# A minibinder against a Weeksellaceae DUF4369 domain

## The starting design and its site

The starting design is a helical minibinder of 76 residues, set against a DUF4369 domain-containing protein from a Weeksellaceae bacterium.

Target sequence: MLKQLYIFLFSMALFTASAQKMEADGFILSISDVKSEKYKTEFFGRVQNITEHTGTYRIQKGGRQIATQKFTLMNMDGSPTLNFRTAQDTGNTLSYQPETKTFDFAGENHKARNTSNTENLILSGLLVYAKYLENNGE

Starting binder: DPLAEMSERERELFYRLSPEIIREARKRKYSRDELNELIWEYFDRFLEEGGFGVSRPILEAMRKLYARLRRIQAAL

Here is the predicted structure of the unmutated complex.
């Protein structure tokens, strides 16, 4: 009786902890060391509600590591942006449109593969970025 | 150093556009609310023209620019 309760709770915890990887279109995409912060700040006479998620991303294909670096997902009052850092330029920013479930990136709209939670949103953006790197010679 | 943490494209546009708002701040006294609207107009233009998303380095760069505008205003 008590043993069955512990097994149930343990199983629930395992399900909630497991989803930080996406395998899609030949890529293996992952994020790690994710930290989340919510705060309010006054920004030039207006109060802004900010949610920020930071961590490390990894892109692999064919057993080869394509890229690994930091990412940031920042949401300022419902305007989410996702940035995948590079050694050379932080201009790799995707603007997410929740109503269409698309990313604005590199002058195009890209459908998000899976937006069911924050981690899947980040991984969906990472897939868009990974394809961009492959198509543009990295 | 938020300007050092920005990309080169972000930094280039920031420096290209900021003289305009600095020049406006030298022309006349602005109320606090007017100055707040001036920096918001600059911020929106910067993001839209550059195609940039909001980031912590950009927010901090805007805070530094605003502090400069306030010093200019105090000297008028």
């Amino acid at each position: 009786m008590l043993k069955q309760l512990y097994i149930f709770l343990f199983s629930m915890a395992l399900f909630t902890a497991s989803a930080q990887k996406m395998e899609a279109d030949g890529f293996i995409l992952s994020i790690s060391d994710v930290k989340s912060e919510k705060y309010k700040t006054e920004f030039f006479g207006r109060v802004q509600n900010i949610t920020e998620h930071t961590g490390t991303y990894r892109i692999q294909k064919g057993g080869r590591q394509i890229a690994t670096q930091k990412f940031t997902l920042m949401n300022m009052d419902g305007s989410p942006t996702l940035n995948f850092r590079t050694a050379q330029d932080t201009g790799n920013t995707l603007s997410y449109q929740p109503e269409t479930k698309t990313f604005d990136f590199a002058g195009e709209n890209h459908k998000a593969r899976n937006t069911s939670n924050t981690e899947n949103l980040i991984l969906s953006g990472l897939l868009v970025y990974a394809k961009y790197l492959e198509n543009n010679g990295e | 150093d938020p300007l050092a943490e920005m990309s080169e494209r972000e930094r280039e546009l920031f420096y290209r556009l900021s003289p305009e708002i600095i020049r406006e701040a030298r022309k006349r006294k602005y109320s606090r609310d007017e100055l707040n609207e001036l920096i918001w107009e600059y911020f929106d233009r910067f993001l839209e023209e550059g195609g940039f998303g909001v980031s912590r380095p950009i927010l901090e760069a805007m805070r530094k620019l605003y502090a400069r505008l306030r010093r200019i205003q105090a000297a008028l």

The binder lies across a site made mostly of β-strands. Its helices 2 and 3 surround target F43 and F44, with binder W40 packing on both and hydrogen bonding to their backbone. The loop between these helices reaches target M74, M76 and T81, while binder E37 and R56 form salt bridges nearby.

All structures and binding effects described here come from computation, not measurement. Each mutant is made from, and compared with, the best design so far, called the incumbent.

## Helix 3 and the preceding loop

L59M changes a helix 3 leucine that packs on target F43 and M74. The mutant comes out ahead in the prediction and becomes the incumbent, so M59 is carried forward. Methionine keeps those contacts and also reaches target I50 and M76. Its longer, unbranched side chain probably follows this hydrophobic surface more closely than leucine can.

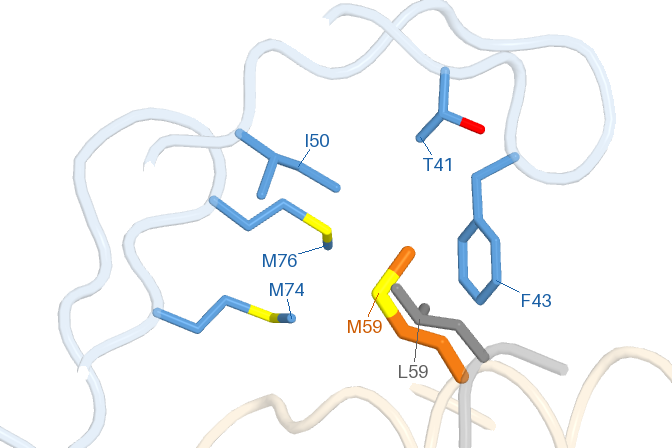
L59M is shown with the old side chain in gray, the new one in orange, and target T41, F43, I50, M74 and M76 in blue. Dashes in these pictures mark polar contacts in a single prediction; the text counts only contacts that most of the models share.

G53S adds a side chain to a loop glycine whose backbone hydrogen bonds to target S95. Computed binding goes down sharply. The serine rests on target T81, but the S95 bond disappears, as do binder E10's hydrogen bond to target T93 and binder M59's contact with target I50. The loop may need a backbone shape that glycine adopts more easily.

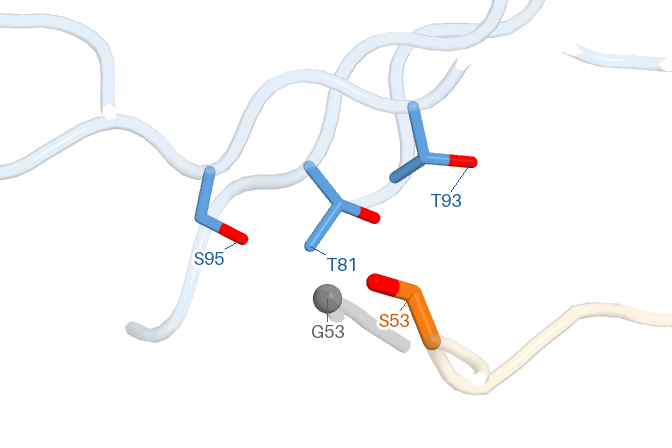
The G53S edit appears beside target T81, T93 and S95.

## The helical face around target F43 and F44

In helix 2, I39Y replaces an isoleucine that packs on target F44. Predicted affinity is much lower. The mutant cannot be placed reliably on the target, so its contacts are unknown. Although aromatic rings can pack well together, tyrosine may be too large for this space.

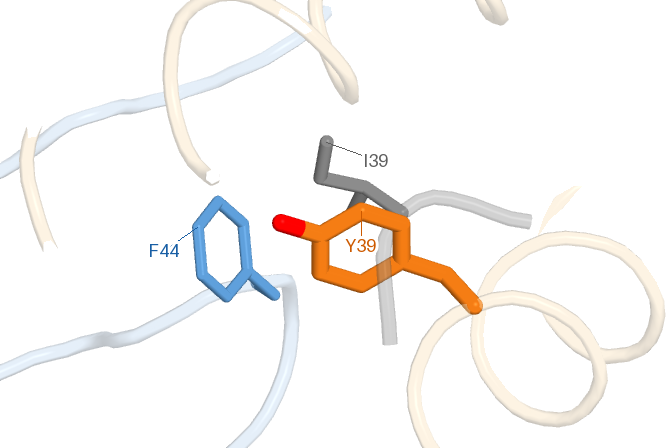
Target F44 is drawn with the I39Y edit.

Binder R63, in helix 3, hydrogen bonds to target T41 and lies against target F43 and F44. With R63M, the design falls far behind in the prediction. Only the F44 contact remains. Arginine seems to serve twice here, offering an aliphatic stem to the rings and a polar tip to their surroundings, and methionine can imitate only the stem.

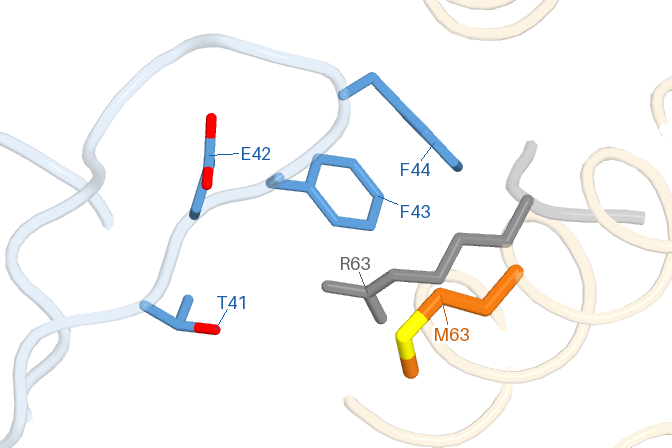
R63M is seen alongside target T41, E42, F43 and F44.

I39R puts a long, charged side chain in place of the isoleucine touching target F44. This mutant underperforms badly in silico, and its binding geometry is uncertain. Arginine and tyrosine are both larger and more polar than isoleucine, which suggests that the position suits a compact hydrophobic residue.

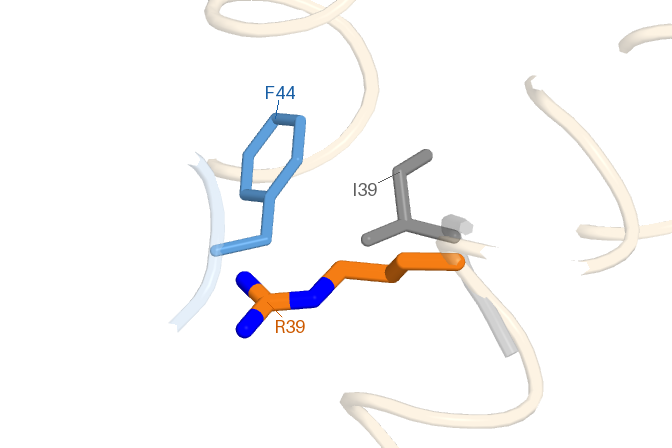
The I39R variant is laid onto the earlier design's pose, next to target F44.

## The binder's loops and the methionine patch

Near the binder's N-terminus, E5I changes a glutamate whose backbone hydrogen bonds to target R85. Predicted affinity is lower. The isoleucine's backbone pairs with that of target G91 instead. Removing a negative charge near R85 may be the cost, although the incumbent shows no salt bridge between the two.

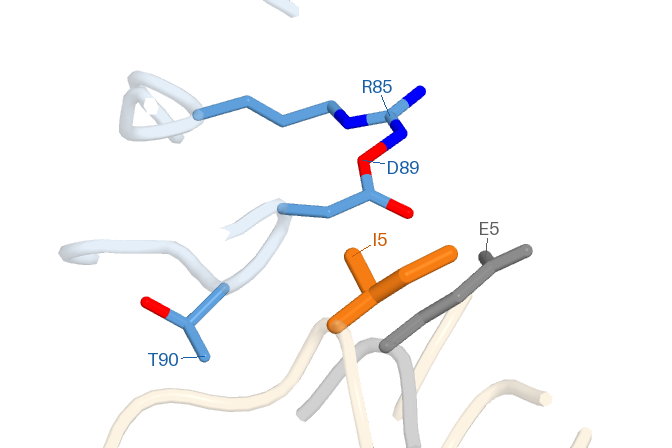
This view of E5I includes target R85, D89 and T90.

V54L enlarges a loop valine that packs on target M74 and M76 and hydrogen bonds through its backbone to target T81. The mutant comes out behind in the prediction. Leucine still touches both methionines, but the T81 bond is lost, along with the contacts of binder E10 to target T93, binder G53 to target S95 and binder M59 to target I50. New contacts from binder W40, R56 and R63 do not compensate. The extra bulk probably pushes the loop out of position.

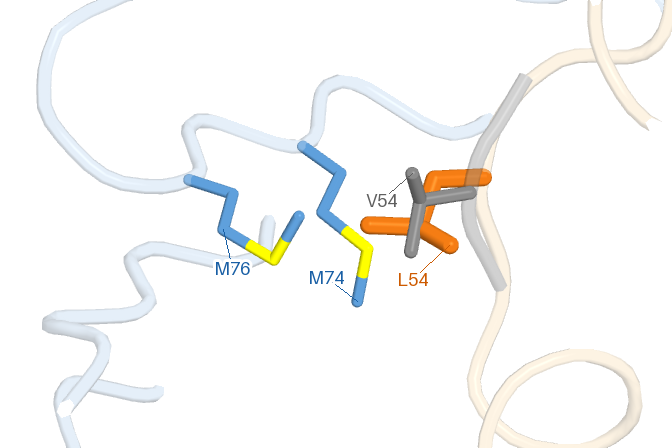
For V54L, the old binder is laid onto the new pose near target M74 and M76.

Binder S7 only grazes target T90 and G91. Under the S7W edit, computed binding drops steeply, and no dependable model of the complex emerges. A light contact need not mean spare room, and the indole ring may simply not fit against this strand.

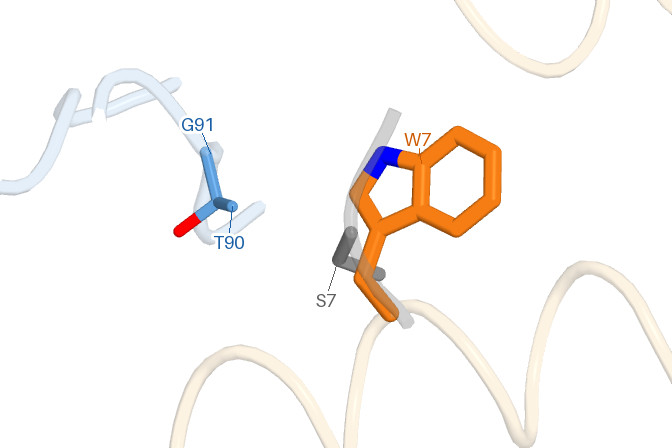
S7W is pictured with target T90 and G91.

M59S shortens the methionine that spans target F43, I50, M74 and M76. Predicted affinity is far lower, with no well-defined placement on the target. A small polar serine would presumably leave this patch uncovered. The predicted order of methionine, leucine and then serine is consistent with a need for hydrophobic reach.

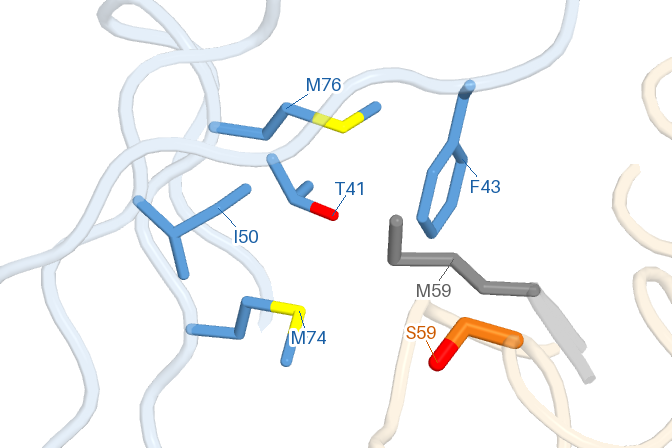
Target T41, F43, I50, M74 and M76 accompany the M59S edit.

## Side chains along helices 2 and 3

R32G removes a helix 2 side chain that has no persistent contact with the target. The mutant underperforms in silico. Glycine makes no lasting contact either, so the contacts do not explain the result. One possibility is that glycine, a poor helix former, loosens helix 2.

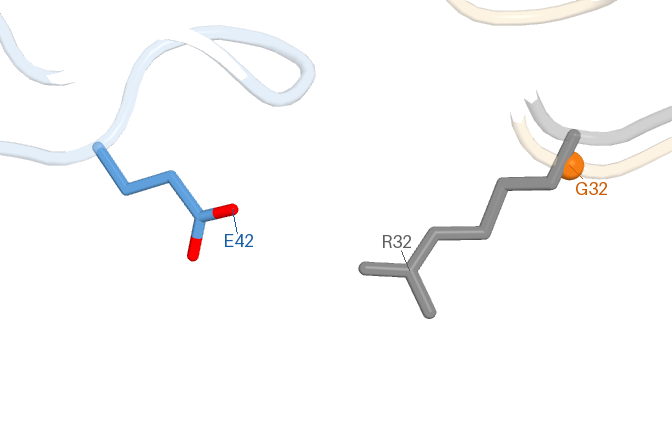
The R32G edit is displayed with target E42.

M62E introduces an acid where a helix 3 methionine packs on target F43 and F44. Computed binding goes down by a wide margin, and the prediction cannot settle on a bound arrangement. Burying a carboxylate against phenyl rings is likely to be costly, since it gives up water without gaining a polar partner.

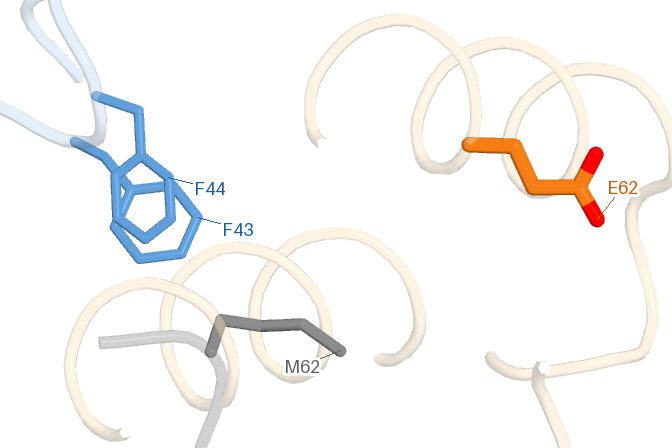
The M62E variant is overlaid on the earlier design's pose beside target F43 and F44.

R56V replaces a helix 3 arginine that hydrogen bonds to target Y39 and forms a salt bridge with target E52. The prediction puts this mutant behind the incumbent. Valine merely brushes target Y39, E52 and M74, though binder R63 gains a hydrogen bond to the backbone of target E42. A short nonpolar side chain apparently cannot stand in for a long cation at this acidic edge.

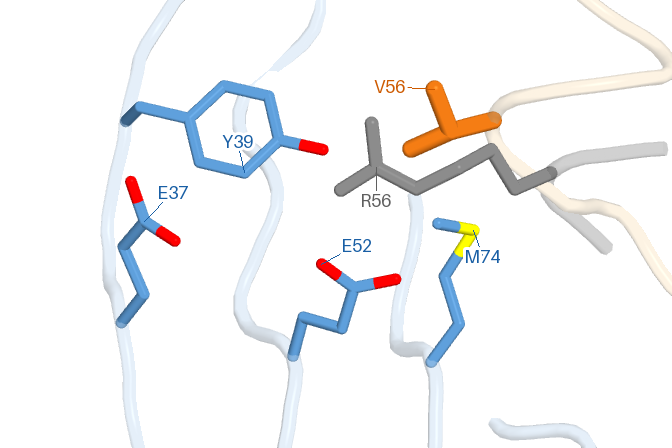
R56V is shown among target E37, Y39, E52 and M74.

## The strands around target R85 and S95

E5Y places an aromatic ring on the residue whose backbone bonds to target R85. Computed binding goes down. The tyrosine packs on target R85, D89 and T90, hydrogen bonds to R85 and D89, and makes a backbone bond to target N83. Elsewhere, however, binder E10 loses its bond to target T93 and binder R63 its bond to target T41. Richer local contacts can evidently come at a price elsewhere, and, as with isoleucine, the missing negative charge may matter.

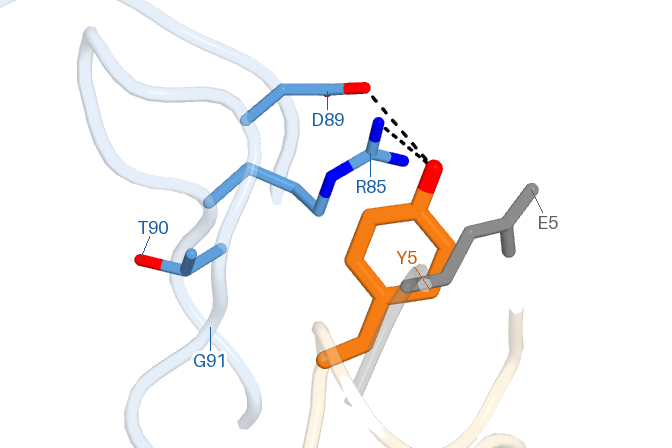
Target R85, D89, T90 and G91 are drawn around E5Y.

F52N changes a loop phenylalanine that makes only glancing contact with target T93 and S95. The mutant comes out far behind in the prediction. Asparagine is similarly marginal, skimming target S95 and D104, and so small a change in contacts cannot account for the loss. The ring may instead support the loop from within the binder.

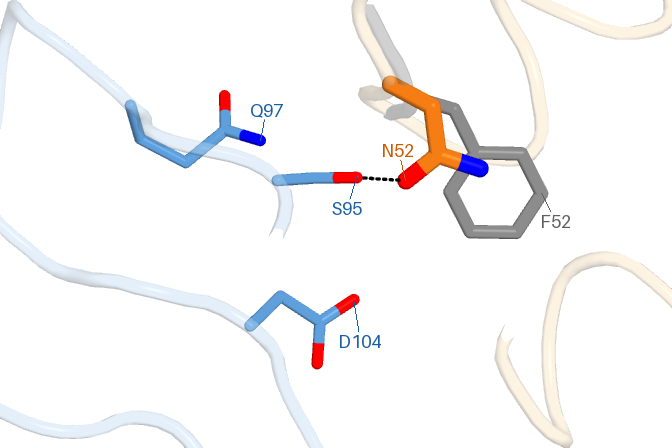
For F52N, the old binder is superimposed on the new pose, with target S95, Q97 and D104.

## The aromatic face of helix 2

Binder F43 packs on target F43 and M76, and F43A strips away its ring. Predicted affinity falls heavily. Alanine has no stable contact with the target, and hydrogen bonds vanish between binder G53 and target S95, binder V54 and target T81, and binder R63 and target T41. Binder E5, E10 and S55 pick up other contacts. This pattern suggests that the interface shifts once the ring no longer fills its space.

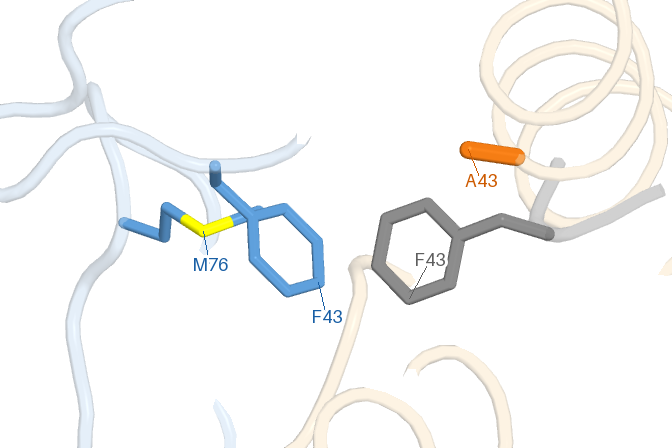
The binder's F43A edit is seen with target F43 and M76.

N36L swaps an asparagine lying against target F44 for a hydrophobe of similar size. Computed binding is weaker than the incumbent's. Leucine still packs on F44, but binder W40 loses its hydrogen bond to the backbone of target F43. The asparagine may help keep the neighboring tryptophan aligned.

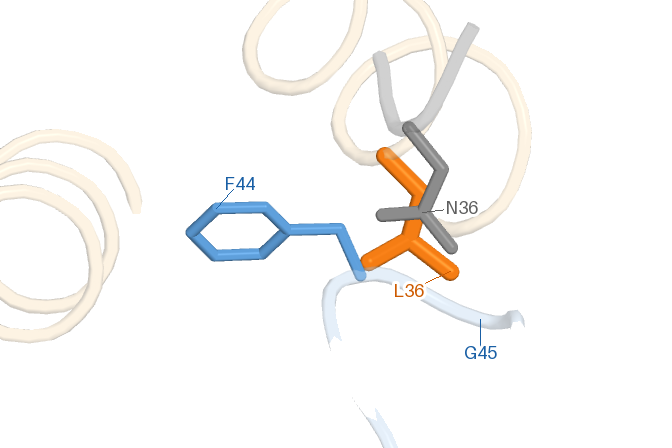
N36L appears next to target F44 and G45.

F43W enlarges the binder ring that touches target F43 and M76. The design underperforms in silico, though less severely than the alanine mutant. Tryptophan keeps the contact with target F43 but misses M76, while binder R63 gains a bond to the backbone of target E42. Since both substitutions lose M76, phenylalanine probably has the best shape of the three for bridging this gap.

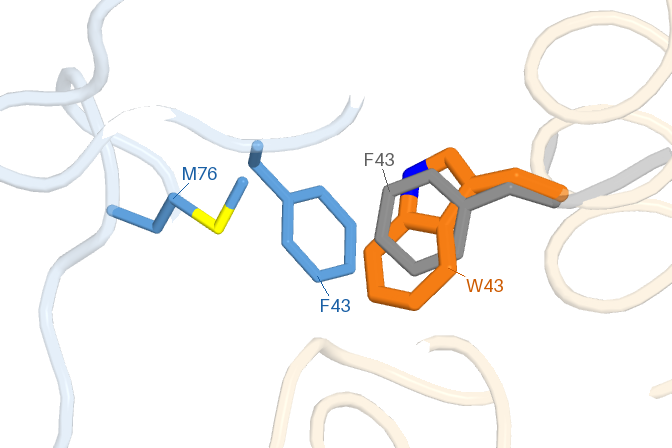
The binder's F43W edit is drawn beside target F43 and M76.

## The loop near target S95 and D104

G51R gives a long, charged side chain to a loop glycine that sits lightly against target S95. The mutant outperforms the incumbent in silico and replaces it. The arginine packs on target D104 and forms a salt bridge with it. Binder R9 now touches target A106, and the backbone of binder E5 bonds to that of target G91. The added charge pair is the likeliest source of the gain, which comes despite the loss of binder G53's bond to target S95.

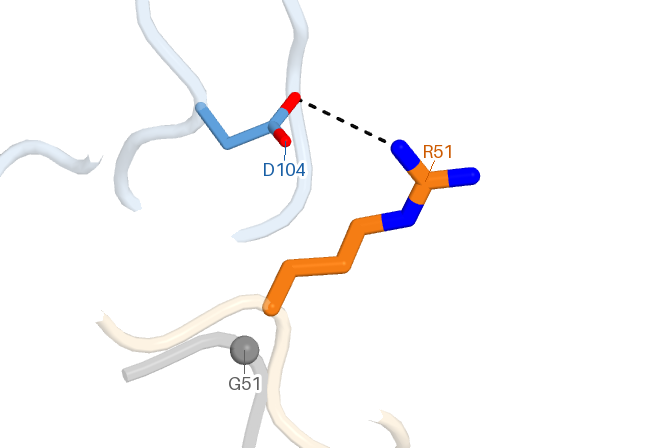
G51R is shown with target D104.

## What the target favors

The best design overall carries L59M and G51R. Its predicted binding is much stronger than that of the starting design, and its interface is modelled with confidence.

Final binder: DPLAEMSERERELFYRLSPEIIREARKRKYSRDELNELIWEYFDRFLEEGRFGVSRPIMEAMRKLYARLRRIQAAL

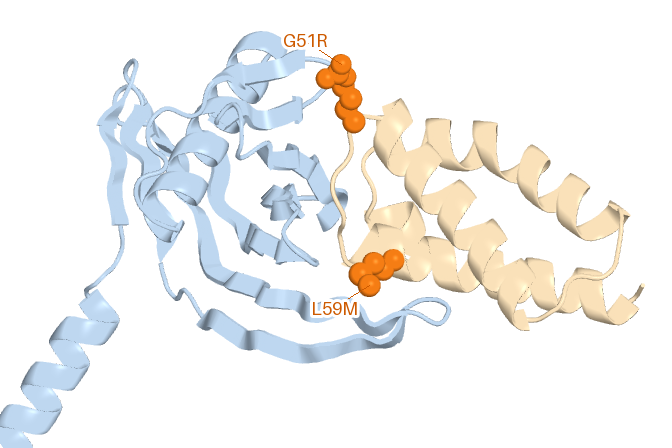
The whole final complex has the target in pale blue, the binder in pale orange, and the side chains that differ from the start as orange spheres.

The predictions favor a closely fitted hydrophobic center. Target F43 and F44 are best met by a compact isoleucine at binder position 39, phenylalanine at 43 and methionine at 62. Binder W40 and Y66 also pack here, but neither was varied. The adjoining patch of target I50, M74 and M76 suits a long, flexible methionine at binder position 59, with a small valine alongside at 54.

Around that center, the predictions favor polar residues matched to their surroundings. These are arginine at binder position 51 for target D104, at 56 for target Y39 and E52, and at 63 along the aromatic rings. They also prefer asparagine at 36 and glutamate at 5, which in the final model forms a salt bridge with target R85.

The changes to avoid, by these predictions, are charge or small side chains in the hydrophobic center and extra bulk at binder positions 7, 39, 43, 53 and 54. Binder R32 and F52 are also worth keeping, since replacing either lowers predicted affinity even though they make little or no contact with the target.